Nanobody design against a Nitrospirota TonB family protein

The target is a TonB family protein from Nitrospirota, possibly a single domain of it: MEDDDVDMLPEVHVHGLRLHAGQQRRPIPLRMPLPTIPPSLRGEPLDAWMRVRFLVKATGEATMVVLEPTDHRELTLAAVDVLERWTFLPQMDGDTPVDGELTVKIHFRTP

The starting nanobody, numbered sequentially along its chain: QVQLVESGGGLVQAGGSLRLSCAASGSIFNIVAMGWYRQAPGKERELVAAIYRDGDTDYADSVKGRFTISRDNAKNTVYLQMNSLKPEDTAVYYCNFKKRSESGNIISSEHYWGKGTPVTVSS

Structure prediction before any mutation:
């Protein structure tokens, strides 16, 4: 089971996707490709964070806003290129789509 | 002010083909994605196809192998070639351009939408 053919630990983790009991439904990601760490940043240990808000309209249109970038601009921009591709089911009020939002924190880590 | 102008929709028999076009009127810069969405009555609007600034594409599973997205950057125009059409492809198809904006630490995107073009596929 050890490291011979087992994939490395994931380098990119997304937090904030879980719905809590009793909360109104939030937008649900349909397609969520994960960003990769640019090769230029793999030569040294990396431990960086960014926080992103998705504003999802009742029509399904999603606007992404970086609330807190990483301290590596190249990493932030590479991540934004991928995060802009995320798509969502809109938040629902009963059977009616409504505007909603989802905030996620993305942690980038290399050994 | 930028407006998106769609063309190419209509009525077609199952197995047929249509080519949708969408062009921006006026100047628009920093477009990071162009694409097509569709919405059938009583259903959610869904992404059909997208093409990104680097040329990468995404397709809904239901249209892979049948639909092809392409673009002409010089004309700010996106196309959707729809082949082997099925009645379940019947919907209003919406063109979408996504523009990136940056102000200080805030990076955001802005959508431009067409009015939609109806496509009806009869059996």
């Amino acid at each position: 089971m050890e490291d011979d053919d087992v994939d490395m630990l994931p380098e990119v983790h997304v937090h904030g996707l879980r719905l809590h009991a009793g909360q109104q439904r939030r937008p649900i990601p349909l397609r969520m490709p994960l960003p990769t760490i640019p090769p230029s940043l793999r030569g040294e240990p990396l431990d960086a964070w960014m926080r992103v808000r998705f504003l999802v309209k009742a029509t399904g249109e999603a606007t992404m806003v970086v609330l807190e970038p990483t301290d590596h601009r190249e990493l932030t921009l590479a991540a934004v290129d991928v995060l802009e591709r995320w798509t969502f089911l809109p938040q629902m009020d009963g059977d009616t789509p409504v505007d909603g939002e989802l905030t996620v924190k993305i942690h980038f880590r290399t050994p | 002010q930028v407006q998106l102008v769609e063309s190419g929709g209509g009525l077609v028999q199952a197995g047929g083909s249509l080519r949708l076009s969408c062009a921006a009127s006026g100047s628009i810069f920093n477009i990071v994605a162009m694409g097509w969405y569709r919405q059938a009555p009583g259903k959610e609007r869904e992404l059909v196809a997208a093409i990104y600034r680097d040329g990468d594409t995404d397709y809904a599973d239901s249209v892979k192998g049948r639909f092809t997205i392409s673009r002409d950057n010089a004309k700010n125009t996106v196309y959707l070639q729809m082949n082997s059409l099925k009645p379940e492809d019947t919907a209003v198809y919406y063109c979408n351009f996504k523009k990136r904006s940056e102000s200080g630490n805030i990076i955001s995107s802005e959508h431009y939408w067409g009015k939609g073009t109806p496509v009806t596929v009869s059996s």

All structures and effects described here come from computational prediction, not from measurement.

The first step is Asp56→Asn + Tyr59→Phe + Ile106→Tyr. In the binder's CDR2, Asp56 forms a salt bridge with target Arg85 and Tyr59 has no lasting contact, while Ile106 in CDR3 grazes target Val65 and Val66. The mutant is predicted to grip the target about as tightly, so the starting design remains the current lead. Asn56 merely rests against Arg85, Tyr106 lies on Val65, and binder Lys98 gains a salt bridge to target Glu84. Gains and losses may cancel.

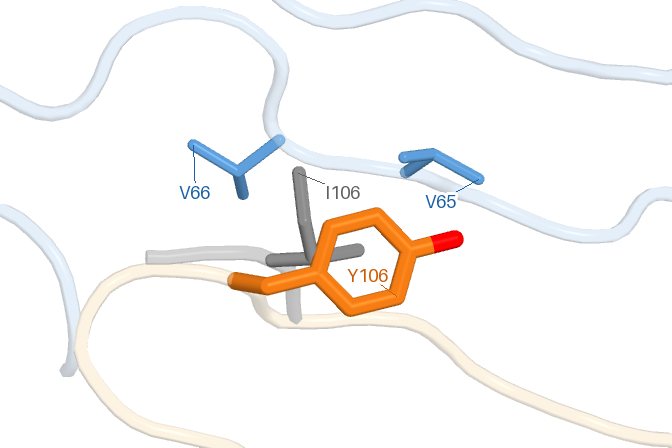
Ile106→Tyr beside target Val65 and Val66, with the old side chain gray, the new one orange and target residues blue. These views use one predicted model apiece and draw its polar contacts as dashes; the discussion ignores those that don't recur across predictions.

Next comes Val32→Asn + Ala33→Thr + His111→Asn. In CDR1, Val32 brushes target Glu84 and Ala33 makes no sustained contact. His111 in CDR3 leans on target Glu61 and hydrogen-bonds to the Ala62 backbone. Of the two designs, the better predicted binder is the variant, which becomes the current lead. Asn32 hydrogen-bonds to Glu84, Thr33 just reaches it, and Asn111 hydrogen-bonds to Glu61, though binder Lys98 loses its bond to the Glu84 backbone. Offering donors to these carboxylates plausibly helps, but no single mutation can take the credit.

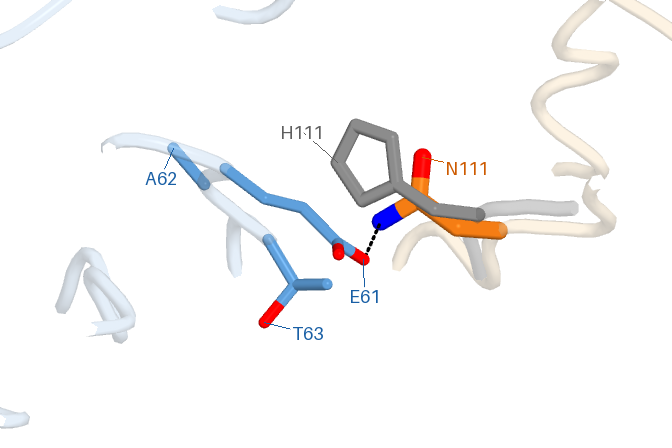
His111→Asn with target Glu61, Ala62 and Thr63.

Asp54→Ser removes a CDR2 carboxylate paired with target Arg85. This binder is computed to bind about as strongly as the current lead, which stays. Ser54 makes no persistent contact, and binder Asn32 loses its hydrogen bond to Glu84. The salt bridge seems dispensable, perhaps because binder Asp56 also serves that arginine.

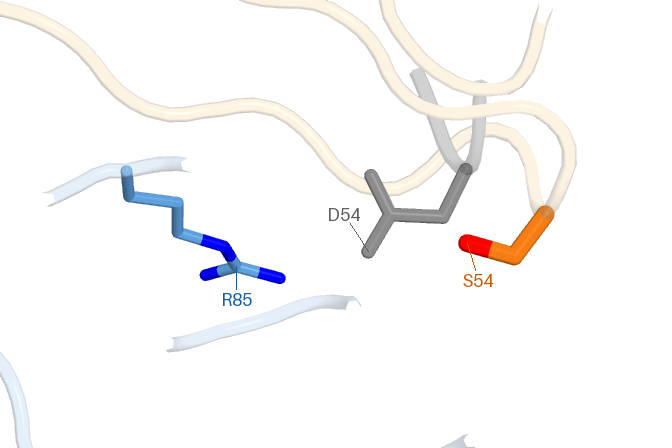
Asp54→Ser near target Arg85.

The following step is Asn32→Asp + Tyr52→Phe + Ile107→Pro. Asn32 bonds to target Glu84, and Tyr52 in CDR2 lies against target Arg85. Ile107 in CDR3 pairs backbone to backbone with target Val66 and nestles against Val66 and Val80. For predicted binding, the combination is very harmful and is dropped. The variant cannot be placed reliably, so any explanation rests on chemistry. Proline has no amide hydrogen for strand pairing, and Asp32 would face a like charge at Glu84; either could be responsible.

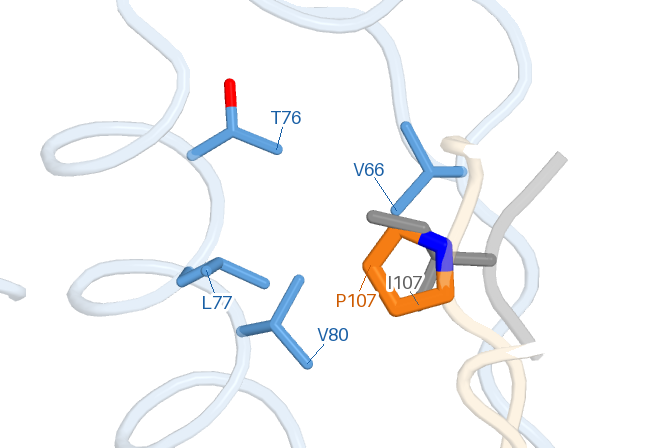
Ile107→Pro with target Val66, Thr76, Leu77 and Val80.

Tyr52→Glu exchanges the ring lying against target Arg85 for an acid. The Glu52 form is expected to hold the target about as tightly, and the lead is unchanged. Glu52 forms a salt bridge with Arg85, but binder Asp54 and Asp56 lose theirs. The arginine apparently just swaps partners.

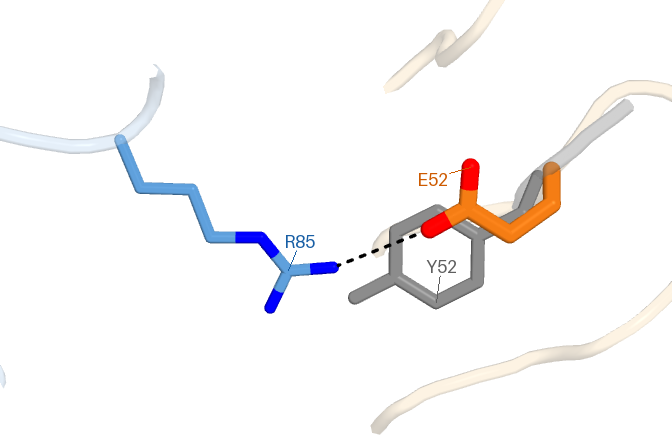
Tyr52→Glu beside target Arg85, with the old binder laid onto the new pose.

Asn105→Tyr alters a CDR3 residue that only skims target Val66 and Pro69. Here the prediction prefers the current lead to the variant. The tyrosine finds no stable partner, and binder Asn32 loses its bond to Glu84. A bulky ring may disturb the loop, but the contacts explain little.

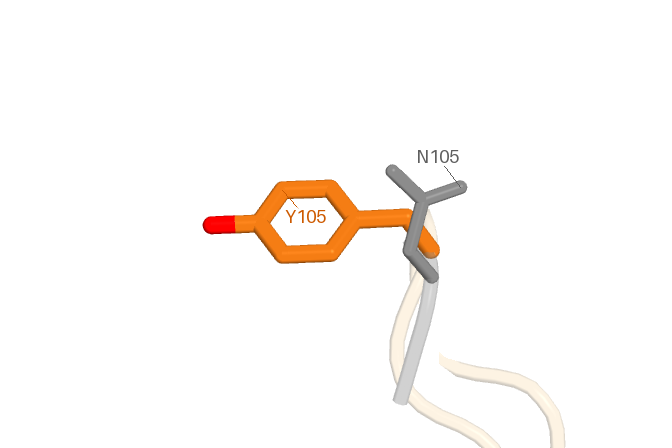
Asn105→Tyr, with no target residue close enough to be drawn.

Then comes Arg53→Lys + Arg100→Gly + Asn105→Leu. Arg53 in CDR2 grazes target Asp81, and Asn105 skims Val66 and Pro69. Arg100 in CDR3 lies over target Val80 and forms salt bridges with Asp81 and Glu84. This binder is predicted to bind far more weakly than the current lead and is set aside. No trustworthy arrangement of the complex emerges. Losing Arg100 is the natural suspect, since glycine offers neither charge nor bulk to this acidic helix and loosens the loop, but the other mutations may contribute.

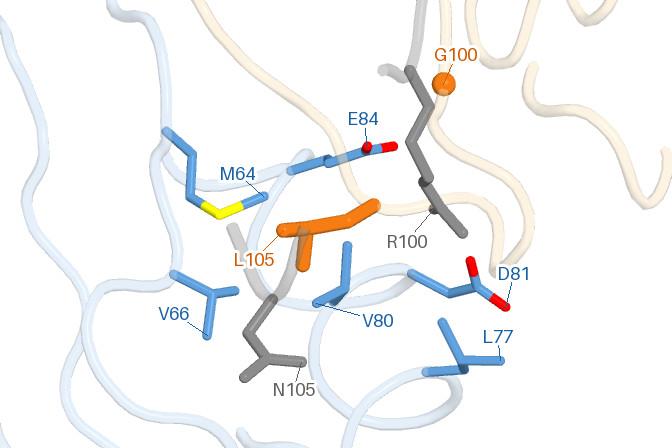
Asn105→Leu + Arg100→Gly, with the variant laid onto the earlier design's pose, near target Met64, Val66, Leu77, Val80, Asp81 and Glu84.

Tyr59→Ala trims a binder residue that, in the current lead, hydrogen-bonds through its backbone to target Arg31. The computed effect on binding is negligible, and the mutation is not kept. Alanine makes the same backbone bond, so the ring appears unnecessary.

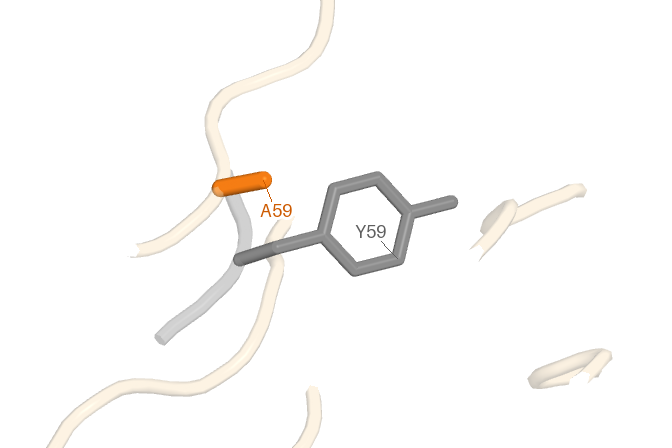
Tyr59→Ala, with no target residue near enough to be shown.

Tyr52→Phe, now alone, takes the hydroxyl off the ring against target Arg85. The Phe52 form is predicted to grip about as tightly, so the lead stands. The ring stays on Arg85, while binder Asp54 loses its salt bridge and Thr33 gains a hydrogen bond to Glu84. The hydroxyl seems expendable, which points to Asp32 or Pro107 as the cause of the earlier large loss.

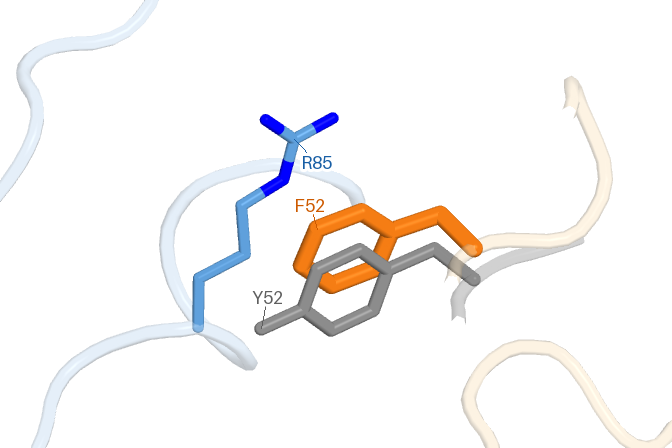
Tyr52→Phe against target Arg85.

Asn32→Val + Thr33→Ile + Asn111→His replaces the binder's polar groups at target Glu84 and Glu61, where the asparagines hydrogen-bond and Thr33 makes glancing contact. Neither design is clearly the better predicted binder, and the lead is retained. Val32 brushes Glu84, Ile33 presses against it, and binder Lys98 regains its bond to the Glu84 backbone. His111 again bonds to the Ala62 backbone. Evidently the asparagines are not essential here, perhaps because these contacts compensate.

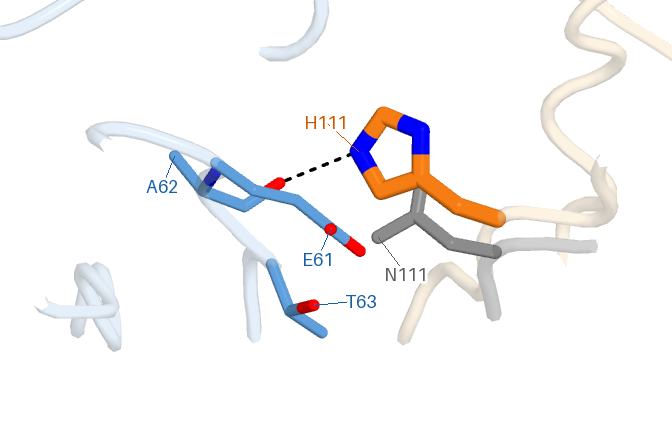
Asn111→His with target Glu61, Ala62 and Thr63.

Ser109→Val changes a CDR3 residue whose backbone pairs with that of target Met64. This binder is predicted to bind far more strongly and becomes the current lead. Val109 keeps the pairing and adds side-chain contact with Met64 and Glu84. Nearby, binder Thr33 hydrogen-bonds to Glu84, Lys98 settles against it, and Arg100 gives up its Glu84 salt bridge while gaining contact with target Leu77. Valine favors strand geometry and probably fills space between the target's strand and helix that serine left open.

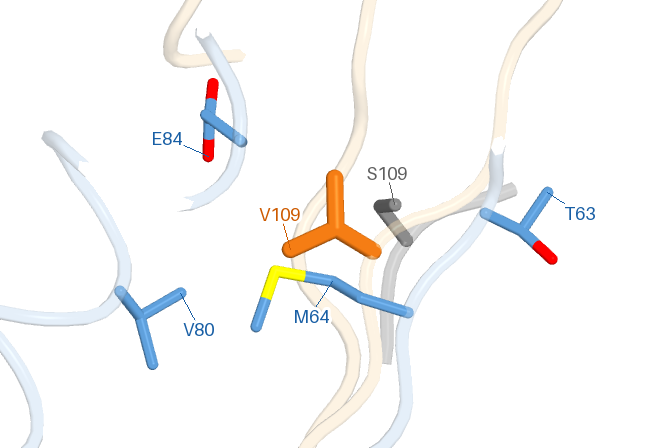
Ser109→Val among target Thr63, Met64, Val80 and Glu84.

The next step is Phe29→Ser + Asp56→Glu + Glu110→Lys. Phe29 in CDR1 has no regular target contact, Asp56 pairs with target Arg85, and Glu110 in CDR3 rests on target Thr63. Together the mutations harm predicted binding and are discarded. Glu56 keeps the salt bridge, Ser29 stays clear of the target, and Lys110 leaves Thr63. That lost contact could matter, as could any support Phe29 gives its own loop.

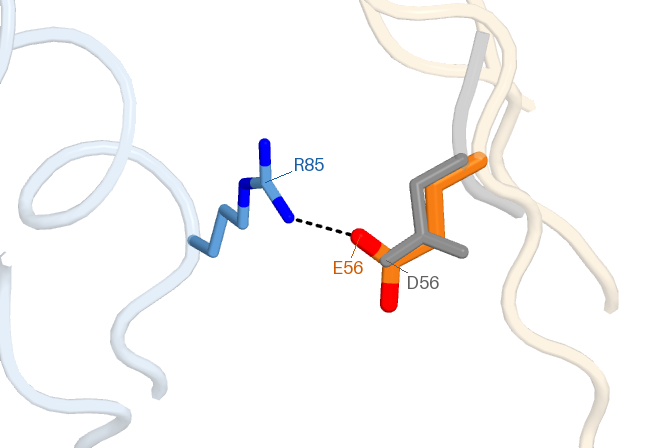
Asp56→Glu, one of this step's mutations, with target Arg85.

Asp56→Glu by itself lengthens the acid paired with target Arg85. The modelled grip is about the same, and the lead stays. The salt bridge persists, binder Asn32 bonds to target Asp81, and binder Glu110 slips off Thr63. Either acid seems to suit, so the preceding loss more likely involves Ser29 or Lys110.

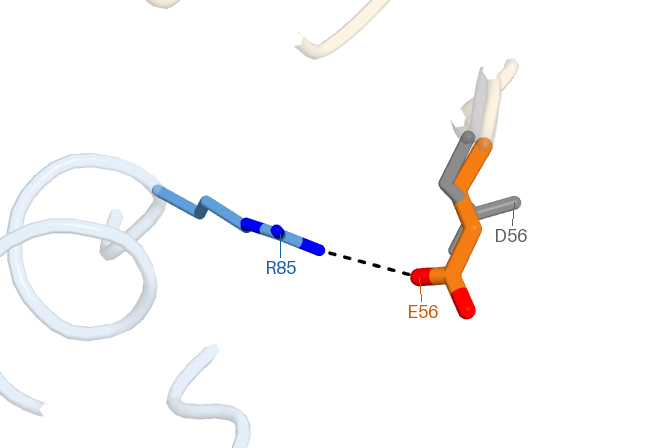
Asp56→Glu alone, with target Arg85.

Ile106→Glu puts a charge on a CDR3 residue that lightly touches target Val65. The better predicted binder is the current lead. Glu106 still only grazes Val65, and binder Glu110 loses contact with Thr63. A carboxylate probably suits this nonpolar neighbor poorly, whereas tyrosine was tolerated in combination.

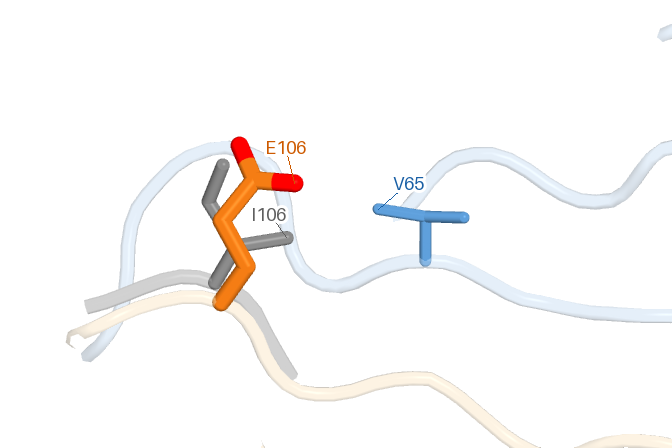
Ile106→Glu beside target Val65.

In Thr33→Ile + Asn105→Phe + Ser108→Gly, the binder's Thr33 starts out bonded to target Glu84, Asn105 has no dependable contact, and Ser108 lies against target Val65. This binder is expected to bind far more weakly, and the lead stands. Ile33 touches Glu84 and Arg85 without the hydrogen bond, Phe105 finds no partner, and Gly108 only skims Met64 and Val65. Binder Arg53 also loses a salt bridge to Asp81, and Arg100 moves from Leu77 back to Glu84. Glycine may slacken the paired strand, but an aromatic at 105 was unfavorable before, so the blame cannot be assigned.

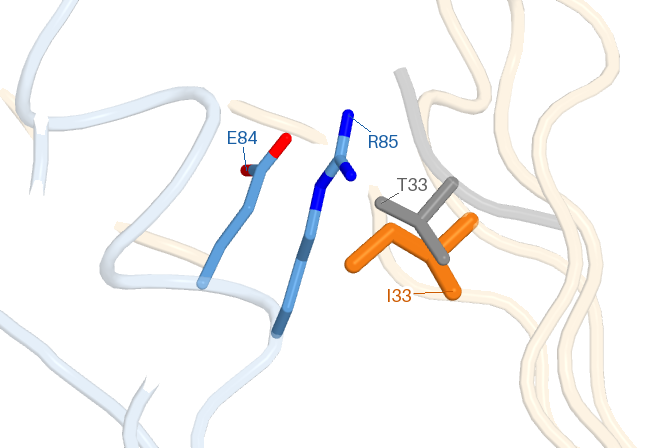
Thr33→Ile with target Glu84 and Arg85.

Asp56→Glu + Ser101→Glu + Glu110→Lys revisits the binder's contacts with target Arg85 and Thr63, and alters a CDR3 serine that stays off the target. The set makes little difference to predicted binding and is not kept. Glu56 holds its salt bridge, Glu101 finds no partner, and Lys110 brushes Thr63. Since Glu56 and Lys110 are tolerated here, suspicion for the earlier loss falls on Phe29→Ser, though it was never tried alone.

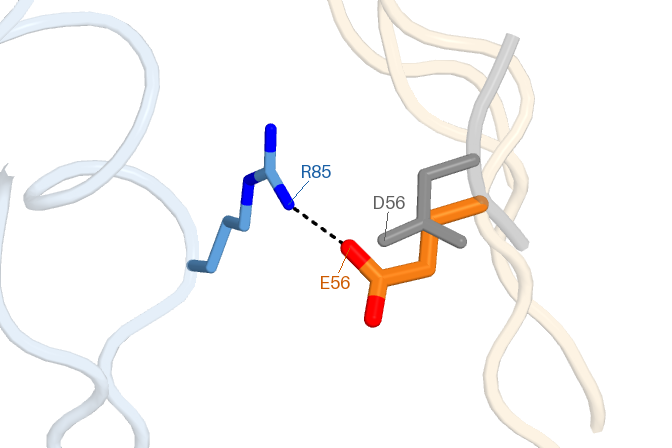
Asp56→Glu, part of this combination, with target Arg85.

The best design carries Val32→Asn + Ala33→Thr + Ser109→Val + His111→Asn. It has a confidently modelled interface and is predicted to bind far better than the start: QVQLVESGGGLVQAGGSLRLSCAASGSIFNINTMGWYRQAPGKERELVAAIYRDGDTDYADSVKGRFTISRDNAKNTVYLQMNSLKPEDTAVYYCNFKKRSESGNIISVENYWGKGTPVTVSS

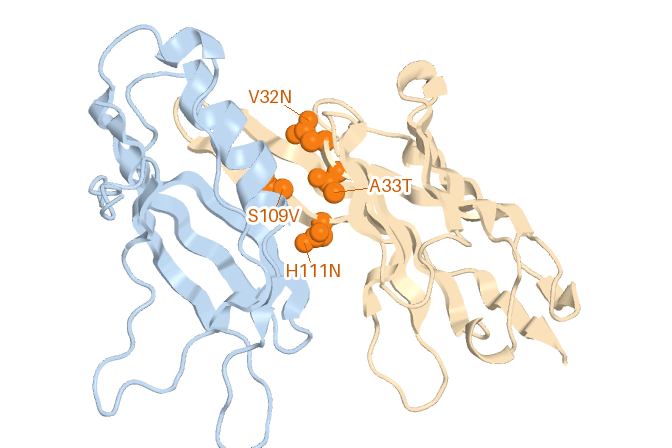
The final complex, with the target pale blue, the binder pale orange and side chains that differ from the start as orange spheres.

The predictions favor a CDR3 that pairs with the target's strand, binder Ile107 with Val66 and Val109 with Met64, both with branched nonpolar side chains. Valine at 109 is the clearest single gain. Binder Asn111 and framework Trp113 extend the interface to target Glu61, though histidine can also serve at 111. Along the target's helices, the favored design offers Thr33 as a donor to Glu84, Arg53 to Asp81, Arg100 against Leu77, and Glu102 to Arg73. Target Arg85 accepts various arrangements of rings and acids at binder positions 52, 54 and 56, and an added acid brings no gain.

The predictions argue against tyrosine at binder position 105 and glutamate at 106. With less certainty, because these were tried only in combinations, they also discourage proline at 107, glycine at 100 or 108, aspartate at 32 and the loss of Phe29.